Mutating a helical minibinder against a plant repeat domain

A phenylalanine stood out from one helix of the target, in a hydrophobic patch rimmed by charged residues. The target was the pentacotripeptide-repeat region of a PRORP domain-containing protein from flowering plants (Mesangiospermae), and the binder had 82 residues.

Target sequence: MIDGTIEPTIVTYTTLIDGLCSTGKHDEALVLWEEMEKKGCIPNRIAYMALISGLCKCNKADIGLDYFHEMEEKEMKPDVFQKMLAPERRNNKDV

Starting binder: PSAATLTRILKLIRFLIAKAIEQGSEEGLEEVEEMMDNILEQFGVSEDRKKEIKKKASEFMEEYGDSELSFDELMEEILKRA

Structure prediction before any mutation:
């Protein structure tokens, strides 16, 4: 498997997930995503983009929406939407 | 689909378009059009709404900066109707 090279990184997982989705193997991509998280590789925006777009290509947009929502909750929101939907300031969370 | 689900679908479509434009490839834009069709079909969006969304998305892809407000206006209109 790994024979004296570094362990898989977020870039390695993202590349594999993109390749699996491109060949229609979305379920294998999801398994790798979970493995990445279990190994402490924190998904970044690029990783979410690869999974979400890949799921949408595989006709699994319902699952892709779930991951898109998760990305937004982790403060990876697009700045453009936040500016258009909110006033000048949105720093009033107190619950 | 519910208004909340439709809103999420539209945000996802806008996100995919922005990604394709940023990459600057014609192949990426063609992939987004195919993905948009698949998304709208999978969630059972009516043919009239699907045509409206695709028209606004095409305008956004062709006139990125100017059409961005039009896509957001569509999103607000759909939310209002729900």

All structures and mutation outcomes were computed, not measured. At the start, binder helix 1 lay across target M49, L65 and that phenylalanine, F68, while helix 2 covered target C56, K57 and A61. Each mutant was made from the running best binder, and its mutations were carried forward only if it took that place.

Mutant 1 combined K11R, at a helix 1 lysine resting on target F68, with E33F, away from the interface. The modelled interaction was essentially unchanged. R11 traded the ring contact for a salt bridge to target E72, perhaps an even exchange.

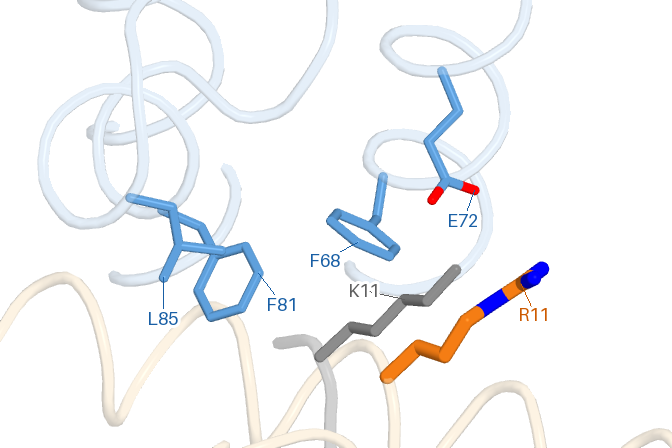
K11R near target F68 and E72, with the old side chain gray, the new one orange and target residues blue. Each close-up shows one of several predicted models, with close polar atoms joined by dashes; only those that persist from model to model count as bonds in the text.

Mutant 2 carried R8E, K11R and L79R. R8 had touched target L65 and H69, K11 target F68, and L79 in helix 4 nothing steadily. The calculation favored it, making it the running best. In a shifted pose, E8 kept target L65, R11 reached both target F68 and E72, and R79 paired with target E75 despite nearby target R45. The new salt bridges may have helped, though no mutation was isolated.

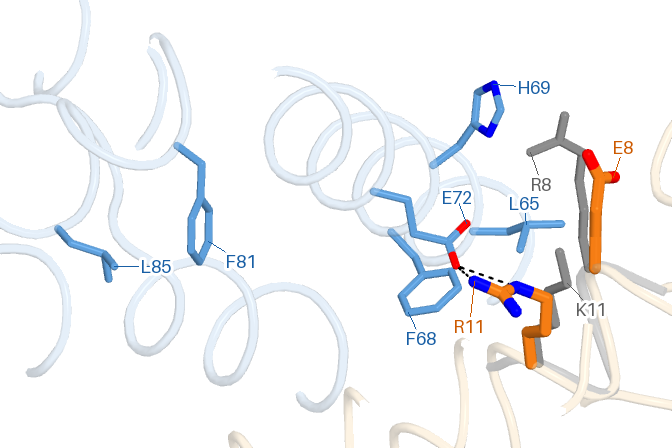
R8E and K11R with target L65, F68, H69 and E72.

Mutant 3 introduced E8M, F15E and K19S along helix 1. E8 had touched target L65, F15 target M49, I52, F68 and M71, and K19 target M49 and S53. It was strongly disfavored, and the binder could not be placed reliably. Putting a charge into the hydrophobic cluster around F15 was a likely cause.

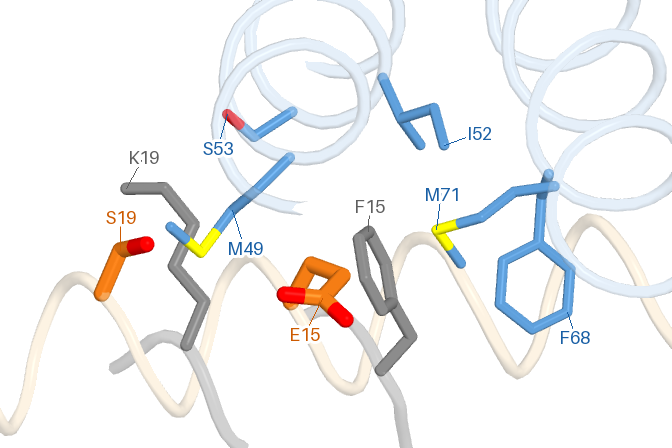
F15E and K19S laid onto the earlier pose, with target M49, I52, S53, F68 and M71.

Mutant 4 made F71I and D72K in helix 4, where F71 lay against target R45 and M49 and D72 paired with that arginine. The modelled interaction got weaker. The pose shifted, I71 only grazed target R45, and K72 found no partner, suggesting a cost from lost packing, reversed charge or both.

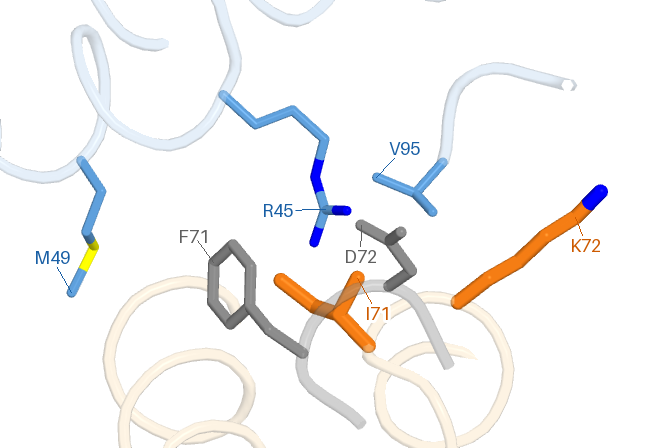
F71I and D72K beside target R45 and M49.

Mutant 5 paired L12M with E31K. L12 had sat among target C56, L65 and F68, and E31 in helix 2 had formed a salt bridge with target K57. The calculation disfavored it. M12 kept its neighbors and added target I52, so the broken salt bridge seemed the likelier cause.

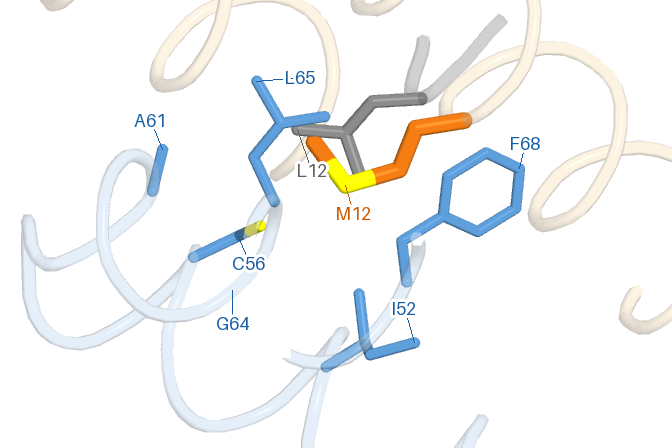
L12M among target I52, C56, L65 and F68.

Mutant 6, K19I, replaced a lysine lying on target M49 and S53. The modelled interaction got stronger, and this became the running best. I19 touched only target M49, whose nonpolar side chain probably suited a branched hydrocarbon better than a flexible, charged lysine.

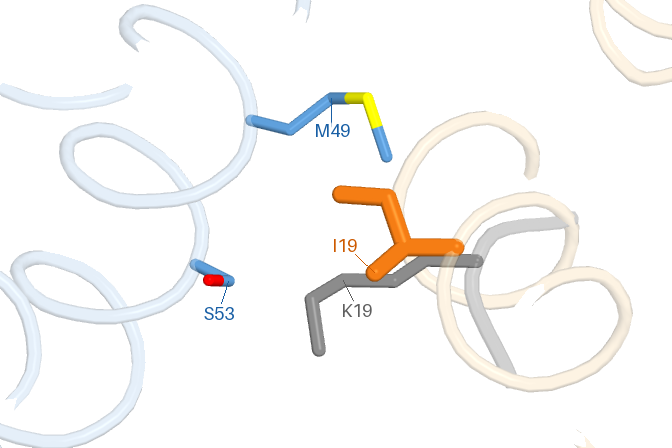
K19I with target M49 and S53.

Mutant 7 combined A4L, F15K and D72S. A4, in a loop, had brushed target L65, F15 had occupied the hydrophobic cluster, and D72 had paired with target R45. The modelled interaction became far weaker, with no dependable pose. Charge at position 15 was again the suspect, although serine also could not keep the salt bridge.

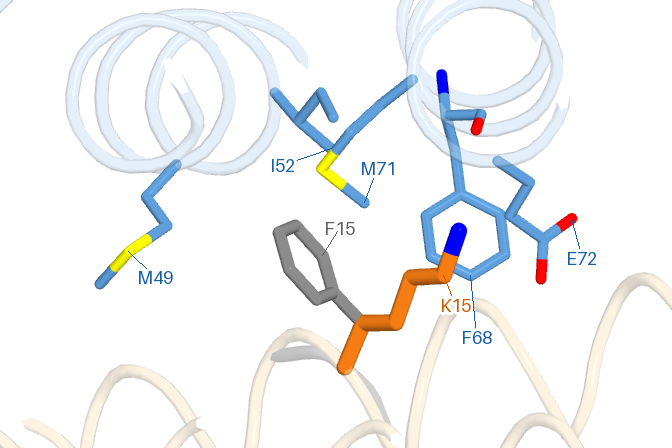
F15K laid onto the earlier pose, with target M49, I52, F68 and M71.

Mutant 8 carried E8Q and R79V. E8 by then touched target L65 and hydrogen-bonded to target H69, while R79 paired with target E75. It was disfavored. Both polar links vanished, the pose shifted, and binder F71 and D72 lost their contacts, hinting that R79 helped hold helix 4 in place.

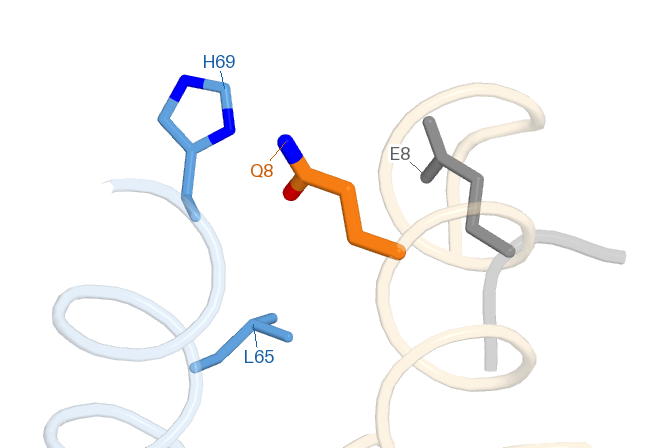
E8Q with target L65 and H69, the old binder laid onto the new pose.

Mutant 9 made F15Y in the hydrophobic cluster, L16W over target S53 and C56, and M35T over target C56 and K57. The modelled interaction weakened. Y15 lost target I52 as W16 reached it, T35 made only glancing contact, and binder L12 left target C56. Thinner packing around that cysteine may have outweighed new backbone hydrogen bonds from binder Q42.

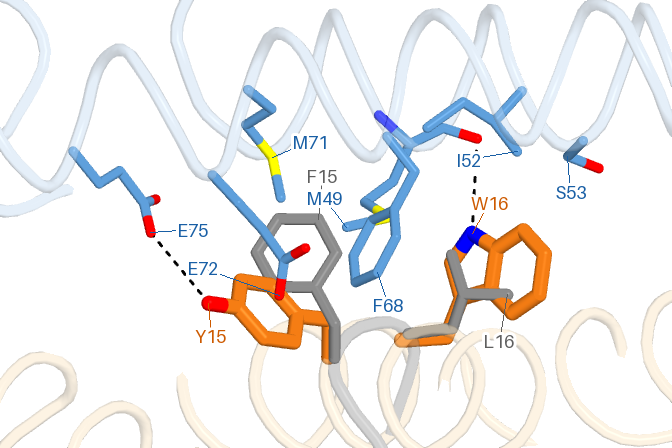
F15Y and L16W with target M49, I52, S53 and F68, the old binder laid onto the new pose.

Mutant 10, E8R, restored the original residue beside target L65 and H69. The calculation disfavored it. R8 kept only the leucine contact, and binder L12 and F71 lost some packing. The long, positive side chain apparently fitted less well, implying that R8E had contributed in mutant 2.

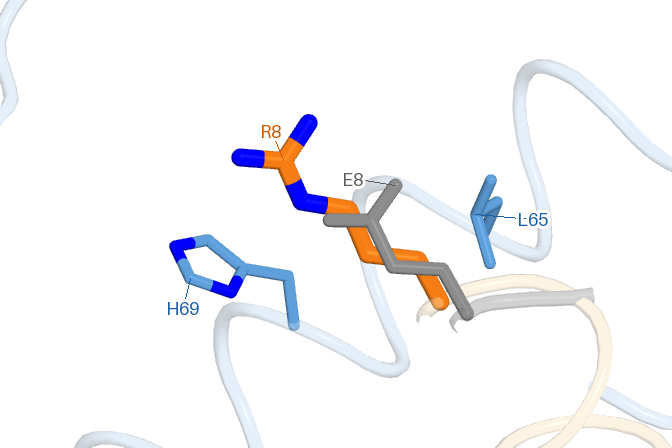
E8R beside target L65 and H69.

Mutant 11 combined R11K, Q42N and R79L. The arginines had paired with target E72 and E75, and Q42 in helix 2 had hydrogen-bonded to the backbone of target N59 and A61. The modelled interaction got weaker. All those links were lost, with asparagine probably too short to reach the backbone, but their costs could not be separated.

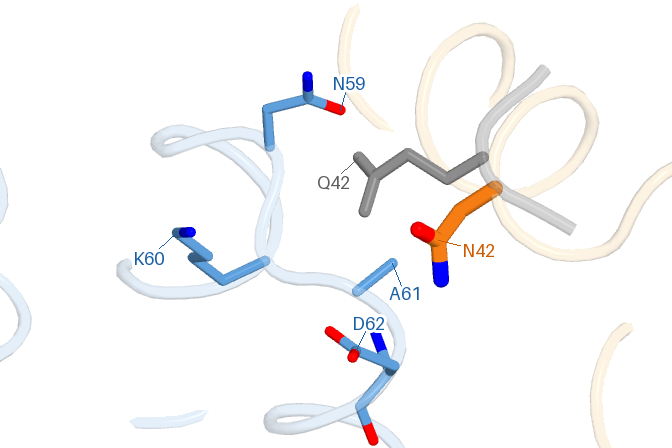
Q42N with target N59, A61 and D62.

Mutant 12 made E8N, next to target L65 and H69, and F71M, next to target R45 and M49. It was favored and became the running best. N8 kept both neighbors without the hydrogen bond, and binder M71 touched only target R45. These contacts did not explain the gain.

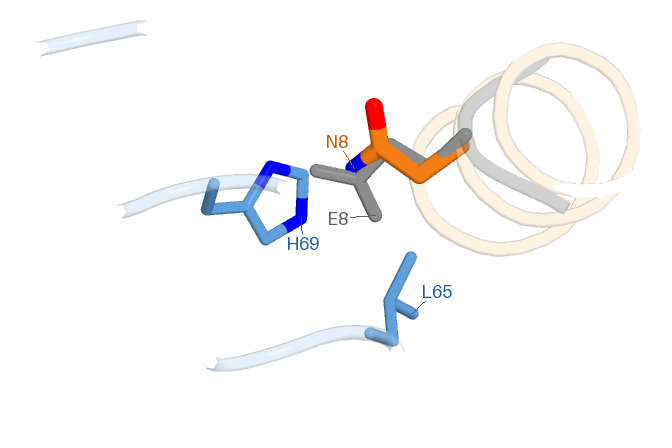
E8N beside target L65 and H69.

Mutant 13 carried P1S, Q23K and Q42E. Only Q42 had held steady contacts, hydrogen-bonding to target D62 and the backbone of target N59 and A61. The modelled interaction strengthened, giving a new running best. E42 bonded to the backbone of target A61 and D62, S1 brushed that aspartate, and K23 stayed free. Backbone amides can accommodate a carboxylate, which perhaps offset the nearby like charge.

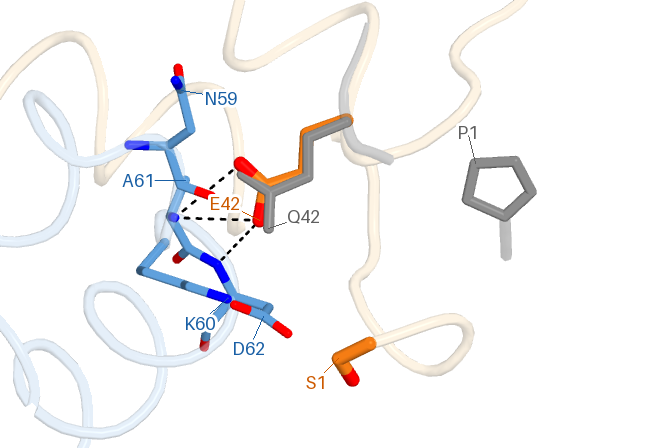
Q42E and P1S with target N59, A61 and D62.

Mutant 14, E42Q, reverted only the glutamate held by the backbone of target A61 and D62. The calculation was indifferent, so E42 stayed. Q42 bonded to the backbone of target N59 and A61, suggesting that either residue served and that the preceding gain did not rest on the charge alone.

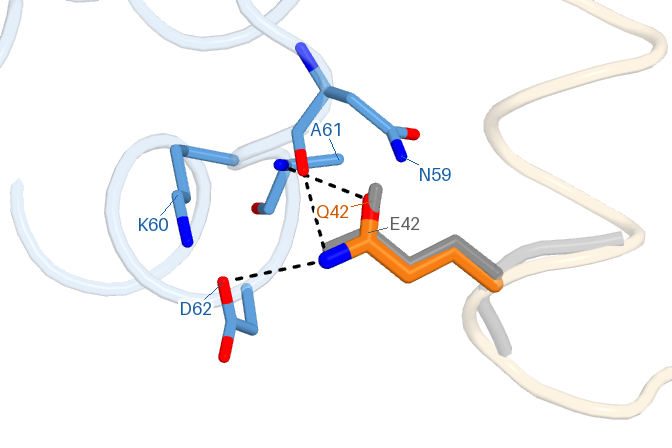
E42Q with target N59, A61 and D62.

Mutant 15 made R11K beside target F68 and E72, L16F over target S53 and C56, and E42L at the backbone-binding position. It was heavily disfavored. K11 kept its contacts and F16 added target I52, but L42 lay on target K60 and A61 without hydrogen bonds. That loss probably mattered, as may the reduced packing of binder L12 and F43.

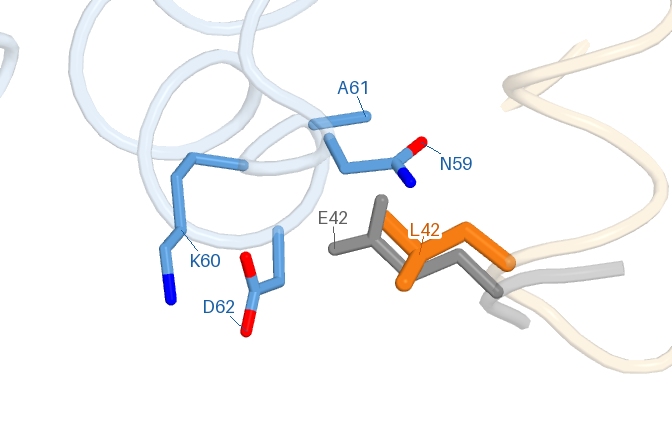
E42L with target K60, A61 and D62.

Mutant 16, E22M, changed a helix 1 residue that scarcely reached target M49. The modelled interaction stayed about level, and the mutation was not kept. M22 made no lasting contact, consistent with a peripheral position.

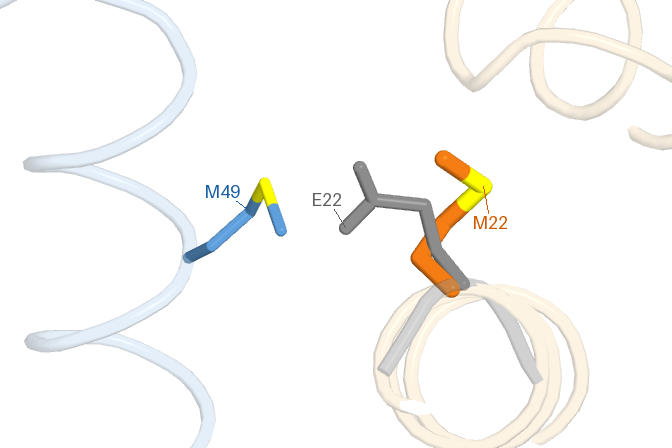
E22M near target M49.

Mutant 17, D72N, neutralized the aspartate paired with target R45. The calculation showed no clear preference, and D72 remained. N72 hydrogen-bonded to the same arginine, apparently an adequate substitute for the salt bridge.

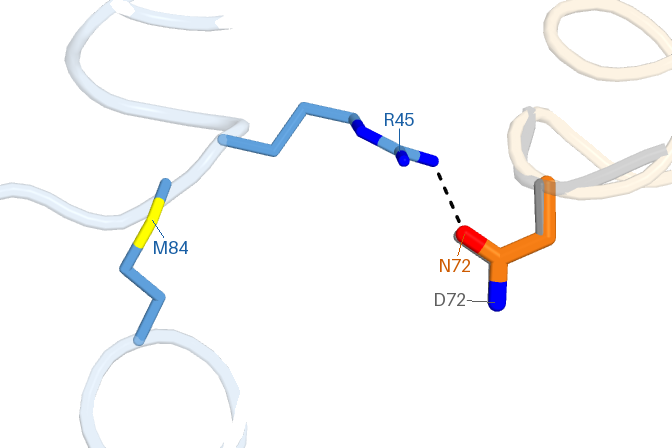
D72N near target R45.

Mutant 18, I39W, enlarged a helix 2 residue seated on target C56 and A61. The modelled interaction got much weaker. W39 touched the same residues, but binder E42 lost its packing and backbone hydrogen bonds, as though the bulky indole had wedged it away.

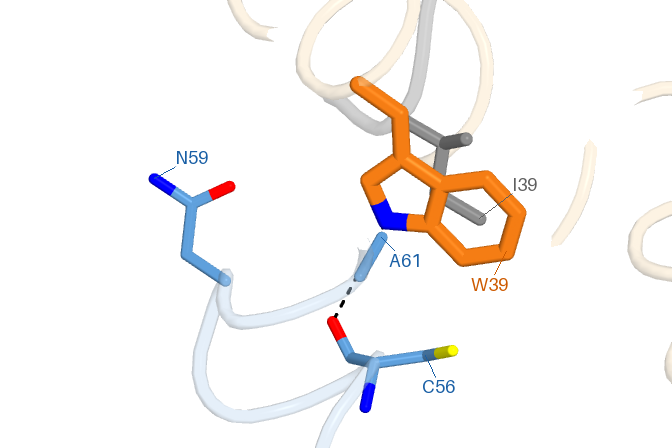
I39W with target C56, N59 and A61.

Mutant 13 was the overall best, strongly favored over the start and with a confidently predicted interface. It carried P1S, R8N, K11R, K19I, Q23K, Q42E, F71M and L79R.

Final binder: SSAATLTNILRLIRFLIAIAIEKGSEEGLEEVEEMMDNILEEFGVSEDRKKEIKKKASEFMEEYGDSELSMDELMEEIRKRA

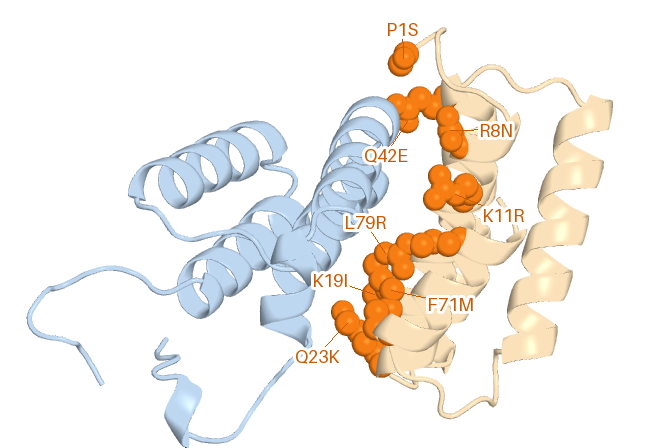
The final complex, with the target pale blue, the binder pale orange and side chains that differ from the start as orange spheres.

The predictions favored a nonpolar face of binder L12, F15, L16 and I19 across target M49, I52, C56 and F68, continued by binder M35, I39 and F43 toward target A61 and L65. Binder position 42 suited glutamate or glutamine, long enough to hydrogen-bond to the target backbone, and position 8 suited glutamate or asparagine. At the rim, the favored designs paired binder R11, E31 and R79 with target E72, K57 and E75, respectively, and offered target R45 an aspartate at position 72, where asparagine did about as well. The clearest things to avoid were tryptophan at 39 and arginine at 8. Combined mutations also argued, less directly, against charge at 15, aromatic bulk at 16, lysine at 31 or 72, and a shorter or nonpolar side chain at 42.